# Designing a nanobody against a GST N-terminal domain-containing protein

The target is a GST N-terminal domain-containing protein: MVKPVIYTTPTCQFCKMAKAFFQEKGVAYEEKDVVSDLQARQEMVDKSGQLGVPVITIGDNVIVGFDRHALEHLLEEK

The starting nanobody, numbered sequentially along its chain: QVQLVETGGGLVQAGGSLRLSCAASGNTSSLKLMGWFRQAPGKQRELVAAIINYRDPVYADSVKGRFTISRDNTKGSVYLQMNSLKPEDTAVYYCAADKDPYYAYGYAYWGRGTQVTVSS

A model of the two together, with the target as the first chain:
């Protein structure tokens, strides 16, 4: 399975919820802090067309915000 | 409340320049994001450029090197200098602002938009 990437900020509550979701599912993920890593901020803007976090990528899928149902469906696909 | 008013749109030939202005009024002291989005017919609204925390610019890849965002900290106005304009820059340009630079669920304040049309 392609490893999820989560674009976050330190104070983002929905980002914390997204990380907790992947931890609950036992899925390893990569976190990129867009405040401290400006290259990651640019990646997020290029992929999503906007600045809001969380942005979550799984392969070619880009999800803006924490959408549990969308993420569950993507994790069930193989 | 915050009100945002865009000016400076219009018709310009390819290769030309325009400068957009956004005047903000009301309770503007806590705005940590001010910037520009655009929407072309049949496309989703997309970020063009924004200033985060009063001084930190970010640009869409498609406009880097051609557009420059700036802010008048005294007046709280935000400007977008658009150089080397292309027909694909044709869109309605919106000023937007929020207290949270990174909030994913919509920005609190939007202007009415100003049309930019770039002819070949």
């Amino acid at each position: 399975m392609v490893k999820p990437v989560i674009y976050t900020t330190p104070t983002c509550q929905f980002c914390k919820m997204a990380k907790a979701f992947f931890q609950e599912k036992g899925v390893a993920y990569e976190e990129k802090d867009v405040v401290s890593d400006l290259q990651a901020r640019q990646e997020m803007v290029d992929k999503s067309g906007q600045l809001g976090v969380p942005v979550i990528t799984i392969g070619d899928n880009v999800i803006v915000g924490f959408d549990r149902h969308a993420l569950e469906h993507l994790l069930e696909e193989k | 409340q915050v009100q945002l008013v865009e000016t400076g749109g219009g018709l310009v030939q390819a290769g030309g320049s325009l400068r957009l202005s956004c005047a903000a009024s009301g309770n503007t002291s806590s705005l940590k994001l001010m910037g520009w989005f655009r929407q072309a017919p049949g496309k989703q609204r997309e970020l063009v450029a924004a200033i985060i925390n009063y001084r930190d610019p970010v640009y869409a890849d498609s406009v880097k090197g051609r557009f420059t965002i700036s802010r008048d900290n005294t007046k709280g106005s935000v400007y977008l200098q658009m150089n080397s304009l292309k027909p694909e820059d044709t869109a309605v340009y919106y000023c937007a602002a929020d207290k949270d630079p990174y909030y994913a669920y919509g920005y609190a304040y939007w202007g009415r938009g100003t049309q930019v049309t770039v002819s070949s």

Every structure and every effect on binding described here comes from computation, not experiment.

## CDR3 and the neighboring binder loops

The first trial is P57L/Y103S. In the binder's CDR2, P57 has a backbone hydrogen bond to the target's R41, while Y103 in CDR3 only grazes the target's G52. Consider this pair, which tends to improve predicted binding and becomes the running best. L57 loses the hydrogen bond, and S103 brushes the target's Q50, G52 and V53. These contacts don't explain the gain, and neither substitution can claim it alone.

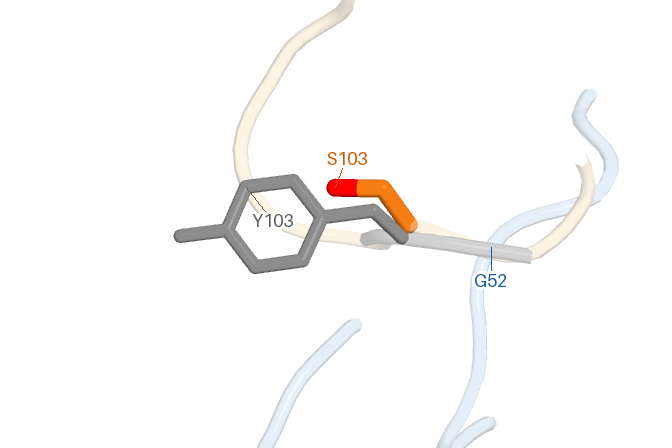
Y103S near the target's G52, with the old side chain gray, the new one orange and target residues blue. Here and below, any dashes link polar atoms that lie close in one sampled model; some don't hold up in repeat predictions, and the text doesn't count them.

Next is A104S, where the binder's alanine rests against the target's G52 and V53. It would seem that this substitution leaves predicted affinity higher, so it stays. S104 meets the target's F14 and hydrogen-bonds to the V53 backbone. The binder's Y102 gains contact with target V35, though its Y105 lets go of target G65 and F66. A small hydroxyl satisfying a backbone group is the likely benefit.

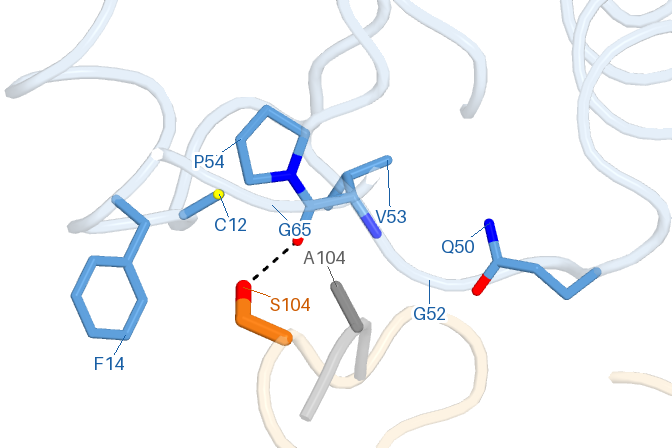
A104S among the target's F14, G52 and V53.

T28I/Y102F changes a CDR1 residue with no lasting target contact and a CDR3 tyrosine nestled among the target's T9, V34, V35, R41 and L51. Engineered into the running best, the pair loosens modelled binding and is dropped. I28 still makes no stable contact. F102 keeps the ring's contacts but loses the tyrosine's hydrogen bond to R41, while the binder's I52 and V58 leave L51. The missing hydroxyl may matter, but it is not tested alone.

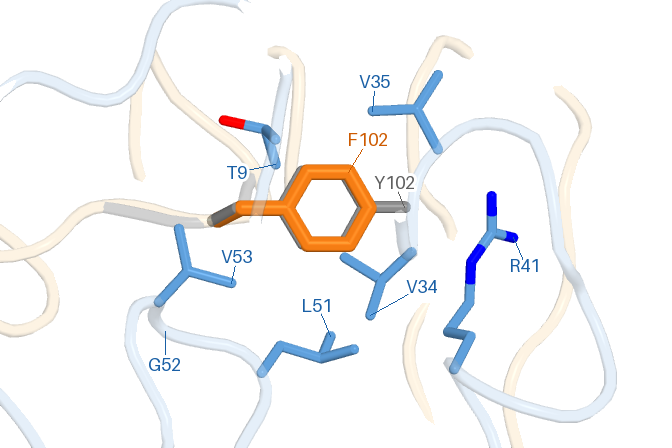
Y102F with the target's T9, V34, V35, R41 and L51.

In L33F/Y105E, the binder's L33 starts out just brushing the target's L51, and Y105 lies against the target's F14. Consider this combination, which tends to improve computed binding and is carried forward. F33 settles onto L51, while E105 hardly reaches F14. The binder's I52 and V58 lose contact with L51, and Y102 loses its hydrogen bond to the target's R41. A larger ring plausibly covers the greasy leucine better, though the glutamate could also contribute.

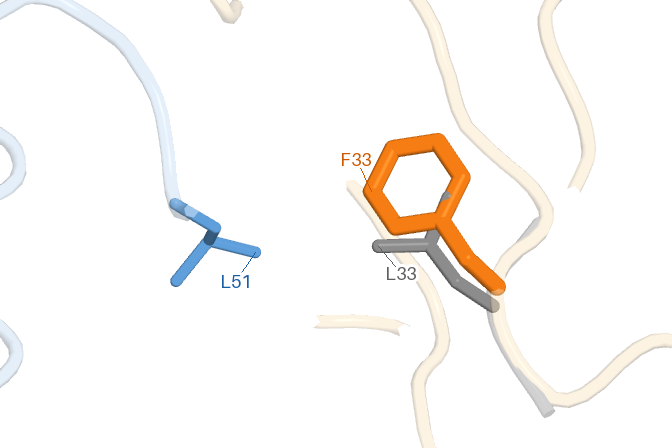
L33F beside the target's L51.

## Binder position 104 and CDR2

S104L replaces the serine that touches the target's F14 and bonds to its V53 backbone. It would seem that leucine leaves modelled affinity lower, and serine stays. L104 spreads over the target's G52, V53, V64 and G65, but gives up both of serine's interactions. The extra hydrophobic contact apparently fails to repay that loss.

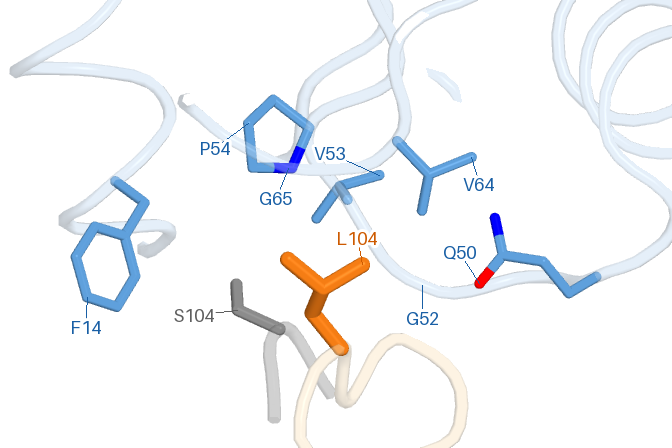
S104L among the target's F14, G52, V53, V64 and G65.

I52V trims a CDR2 side chain that leans on the target's R41. Engineered into the running best, it roughly preserves predicted binding and is not adopted. V52 only skims the target's R41 and L51, while the binder's Y102 regains its hydrogen bond to R41. The lost methyl group seems to matter little, or the two effects offset each other.

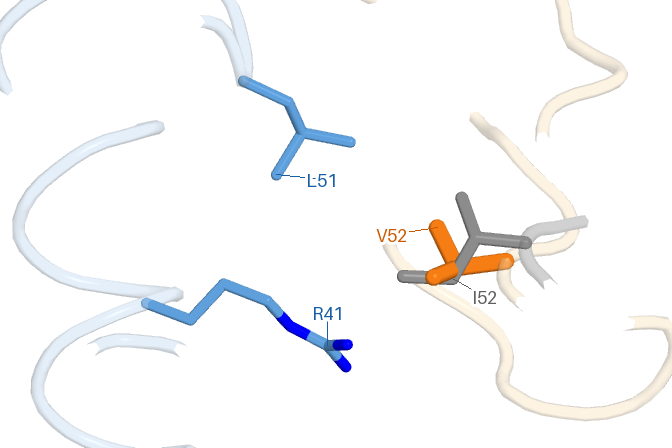
I52V near the target's R41 and L51.

D56E/S104F alters the binder's salt bridge to the target's R41, along with the serine that holds the V53 backbone. Consider this pair, which tends to worsen computed binding and is set aside. E56 keeps the bridge, and F104 contacts the target's F14, V53, V64 and G65. As with leucine, the backbone hydrogen bond disappears, which makes position 104 the likelier culprit.

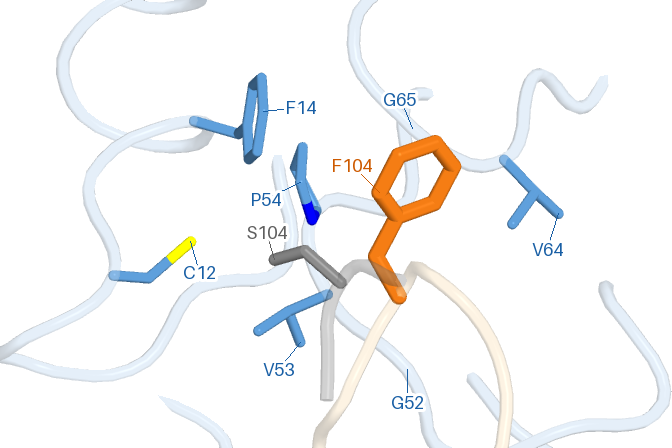
S104F with the target's F14, V53, V64 and G65.

## Binder position 102 and the target's T9, V34 and V35

Y102V swaps out the binder ring that sits among the target's T9, V34, V35, R41 and L51, at a position that also pairs backbone to backbone with V53. It would seem that valine leaves predicted affinity far lower, so it is rejected. The nanobody can no longer be placed reliably on the target. Valine is hydrophobic too, but probably too short to span this patch.

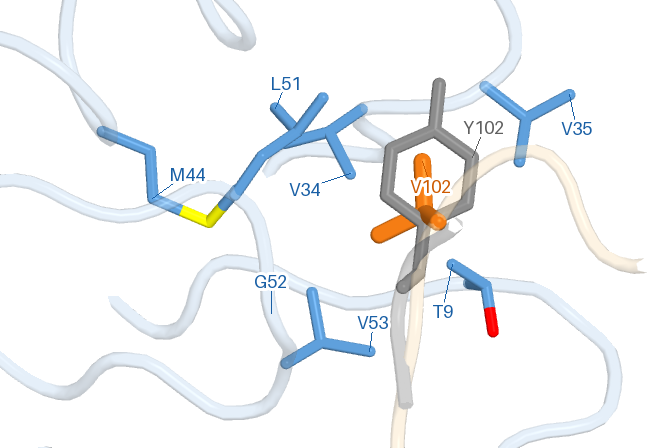
Y102V with the target's T9, V34, V35, L51 and V53.

Y102G/S103D removes the same ring and puts a charge on its neighbor, which lightly touches the target's G52 and V53. Engineered into the running best, the pair greatly loosens modelled binding and is discarded. Again, no trustworthy binding arrangement emerges. Given the valine result, losing the ring could be enough, so little can be said about aspartate.

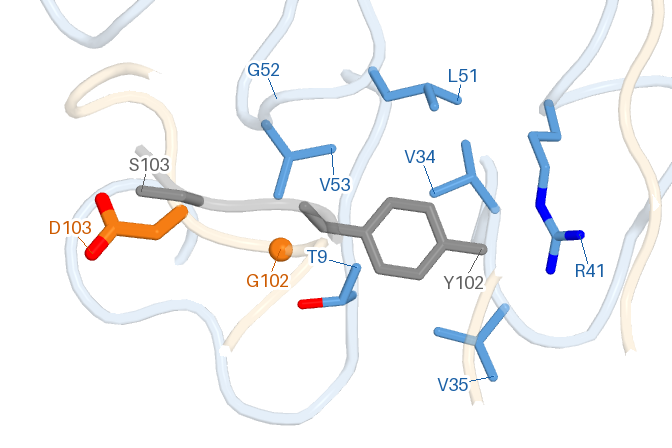
Y102G/S103D with the target's T9, V34, V35, G52 and V53.

Y102F/Y107N changes that tyrosine along with another in CDR3, which grazes the target's L51 and G52. Consider these substitutions, which tend to worsen predicted binding and are not kept. F102 holds the target's T9, V34, L51 and V53 backbone but loses V35 and R41, and N107 has no lasting contact. Phenylalanine may fill the site less completely, although asparagine could share the blame.

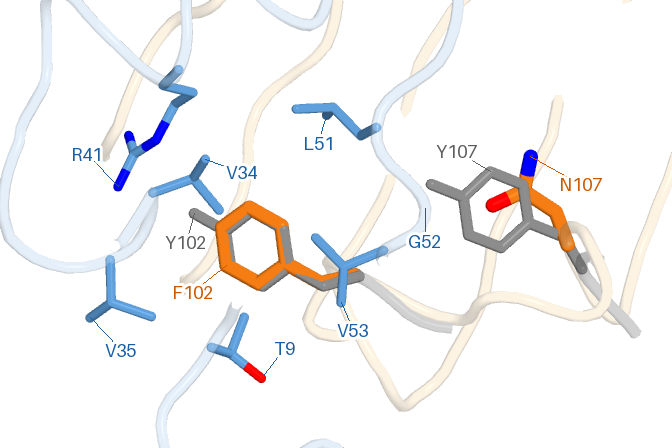
Y102F/Y107N with the target's T9, V34, V35, R41 and L51.

L57G/Y102P replaces a binder leucine at the edge of the target's R41, plus the ring lying against T9, V34 and V35. It would seem that the pair leaves computed affinity far lower, and the running best stands. The predicted placement is too uncertain for contacts to be read. Proline lacks both an aromatic ring and a backbone NH, either of which could matter, and glycine's part is unknown.

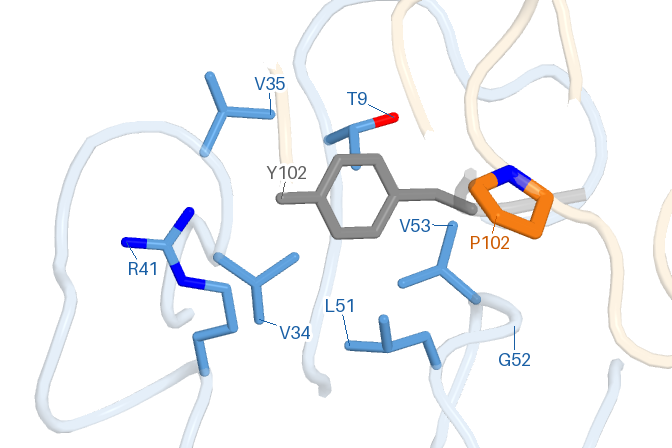
Y102P with the target's T9, V34, V35, R41 and V53.

## The target's R41 and L51

I52D/S104V changes the binder's isoleucine against the target's R41 and its serine at F14 and V53. Engineered into the running best, the pair sharply loosens predicted binding and is dropped. D52 makes no stable contact, and the binder's D56 loses its salt bridge to R41. V104 touches the target's G52, V53 and V64 without the hydrogen bond. A second acid may disturb the existing charge pair, compounding the loss of serine.

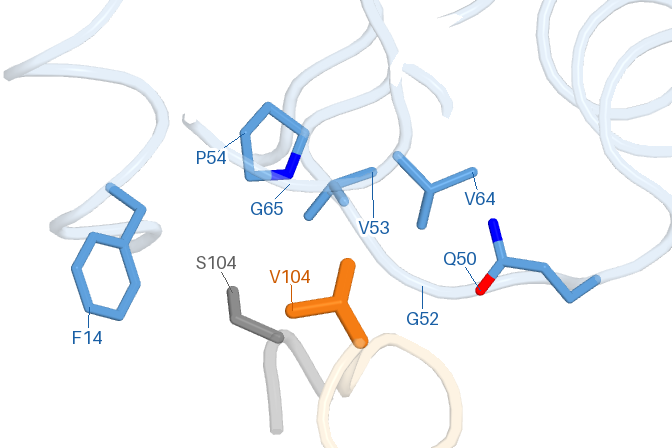
S104V among the target's F14, G52, V53 and V64.

F33L/D56Y reverts the binder's ring on the target's L51 and replaces the acid paired with R41. Consider this combination, which tends to worsen modelled binding considerably and is rejected. L33 now meets the target's Q50, Y56 finds no lasting partner, and the binder's S104 loses target F14 and V53. Removing a salt bridge and a hydrophobic contact together probably lets the interface shift.

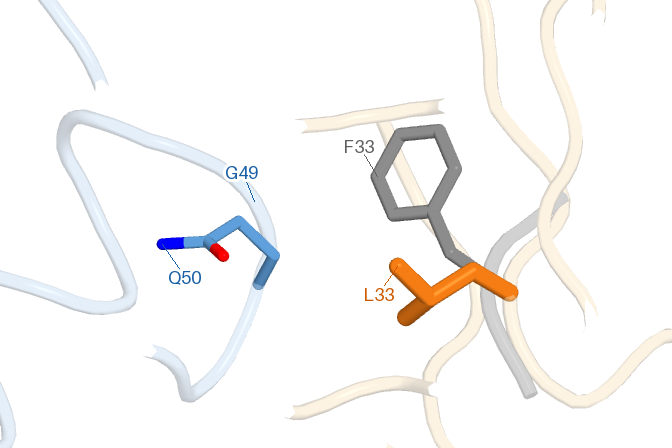
F33L near the target's G49 and Q50, with the old binder laid onto the new pose.

F33Y/S103R adds a hydroxyl to the binder's ring on the target's L51 and enlarges the serine skimming G52 and V53. It would seem that these substitutions leave predicted affinity much lower, so neither stays. Y33 still lies on L51 and R103 just reaches G52, while the binder's S104 loses the target's F14. Arginine may fit this turn poorly, but the modest contact changes don't explain so large a drop.

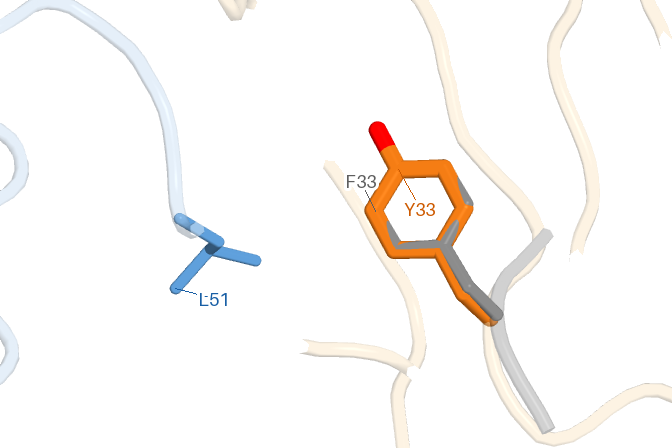
F33Y beside the target's L51.

## CDR3 along the target's G52 and V53

Y102F/S103M changes the binder's ring at the target's T9, V34 and V35, together with the serine beside G52 and V53. Engineered into the running best, the pair greatly loosens computed binding and is discarded. F102 loses the target's V35 and R41, M103 gains nothing, and the binder's S104 moves off target F14 toward G52 and V53. The drop exceeds those of the other Y102F pairs, suggesting that methionine adds a cost.

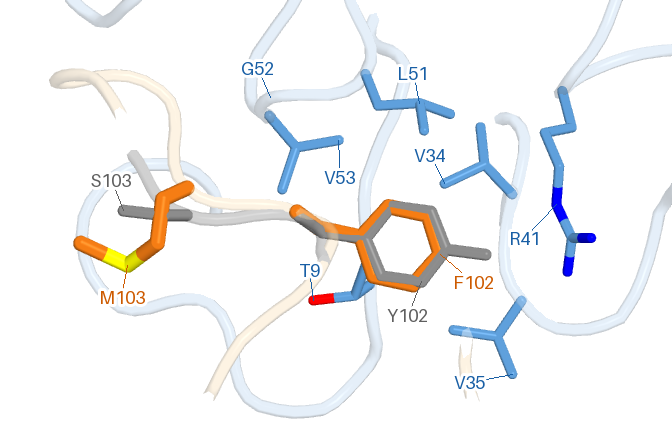
Y102F/S103M with the target's T9, V34, V35, G52 and V53.

S103G/S104E replaces both binder serines, the first lightly touching the target's G52 and V53, the second holding F14 and the V53 backbone. Consider this pair, which tends to worsen predicted binding severely and is not kept. G103 remains a marginal contact. E104 touches the target's C12 and F14 and bonds to the Q13 backbone instead of V53. The longer side chain may overshoot serine's site, but glycine could also be responsible.

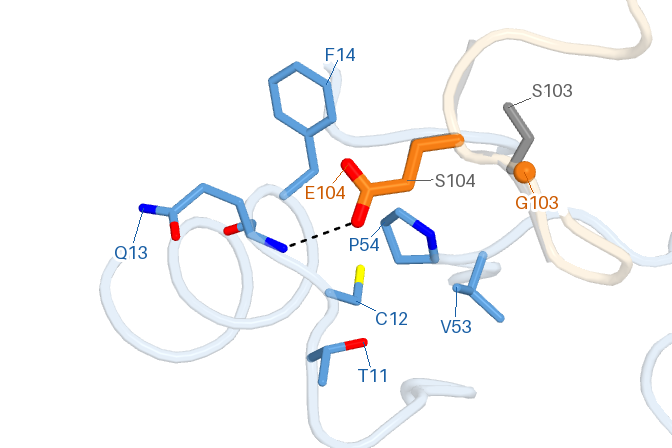
S103G/S104E with the target's C12, Q13, F14 and V53.

S103G alone removes a binder side chain at a position that only brushes the target's G52 and V53. It would seem that glycine leaves modelled affinity far lower, and serine stays. Those light contacts persist and the binder's Y102 regains its bond to target R41, but S104 loses target F14. Glycine may make the loop too flexible to position its neighbor. This also means the previous drop cannot be pinned on glutamate.

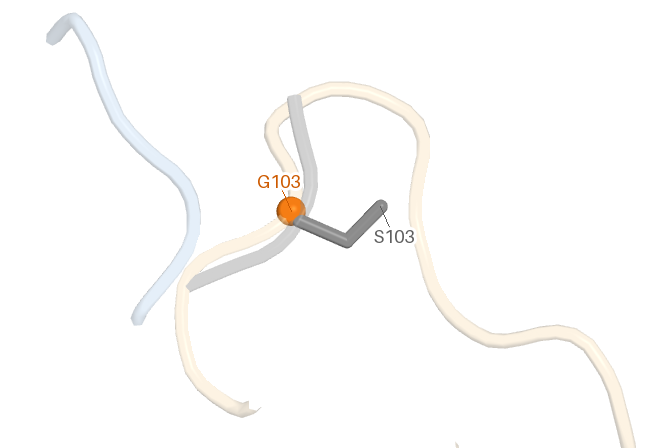
S103G, with no target residue close enough to be drawn.

L57N/Y107R changes two peripheral binder residues, one grazing the target's R41 and the other its L51 and G52. Engineered into the running best, the pair loosens predicted binding and is set aside. N57 still skims R41, and R107 skims only G52. Both substitutions make the rim more polar, but the contacts offer no clear reason for the loss.

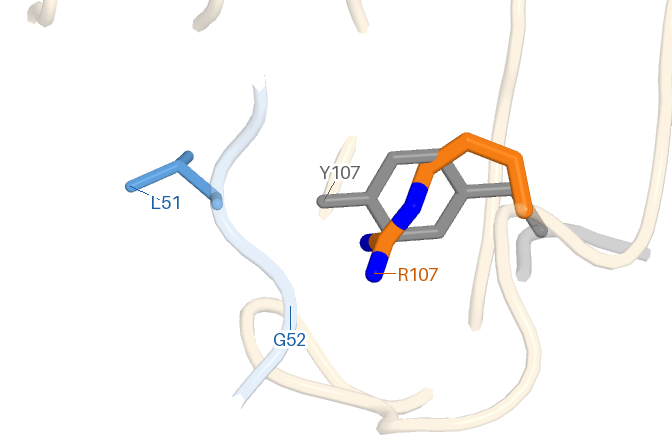
Y107R near the target's L51 and G52.

K32Y/S103P combines a CDR1 position that has no stable target contact with the serine beside the target's G52 and V53. Consider this pair, which tends to worsen computed binding and is not adopted. Y32 finds no lasting partner. P103 takes over the backbone hydrogen bond to V53 from the binder's Y102, and S104 loses both target F14 and V53. Proline probably shifts how the loop lines up against the target.

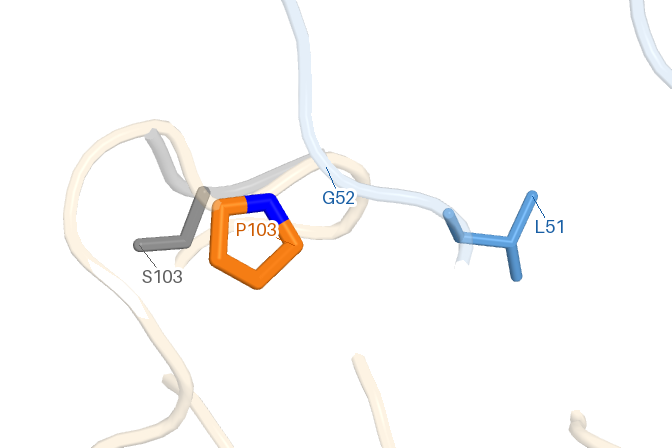
S103P near the target's L51 and G52.

## What the predictions favor

The overall best design carries L33F/P57L/Y103S/A104S/Y105E. It is predicted to bind far better than the starting nanobody, and its interface is modelled with confidence.

Its sequence is: QVQLVETGGGLVQAGGSLRLSCAASGNTSSLKFMGWFRQAPGKQRELVAAIINYRDLVYADSVKGRFTISRDNTKGSVYLQMNSLKPEDTAVYYCAADKDPYSSEGYAYWGRGTQVTVSS

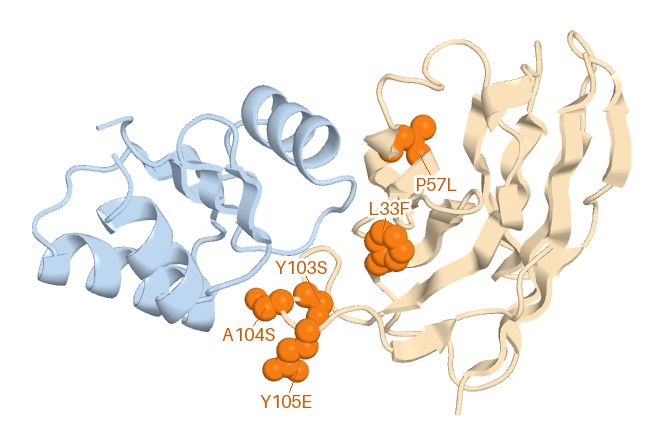
The whole final complex, with the target pale blue, the binder pale orange and side chains that differ from the start as orange spheres.

Above all, the predictions favor an aromatic ring at binder position 102, filling the patch formed by the target's T9, V34, V35, R41 and L51. Tyrosine is the safest choice, though phenylalanine is only tried alongside other substitutions. Serine is favored at 104, where it touches the target's F14 and bonds to the V53 backbone. Serine also suits 103, probably by shaping the loop.

Around the target's L51, the favored design has hydrophobic side chains at binder positions 33 and 47, phenylalanine and leucine. At the target's R41, it has an acid at 56 and an aliphatic residue at 52, where isoleucine and valine fare about equally. The binder's Y59 and K64 hydrogen-bond to the target's Q42, and its D61 sits near the like-charged D46, but no trial tests these positions.

The predictions argue against losing the ring at 102, putting glycine at 103, or trading the hydrogen bond at 104 for hydrophobic bulk. Designs that break the salt bridge to the target's R41 also fare badly, although each carries other changes. A new contact is not enough in itself: the hydrogen bond from binder Y102 to target R41 returns in several designs predicted to bind less well.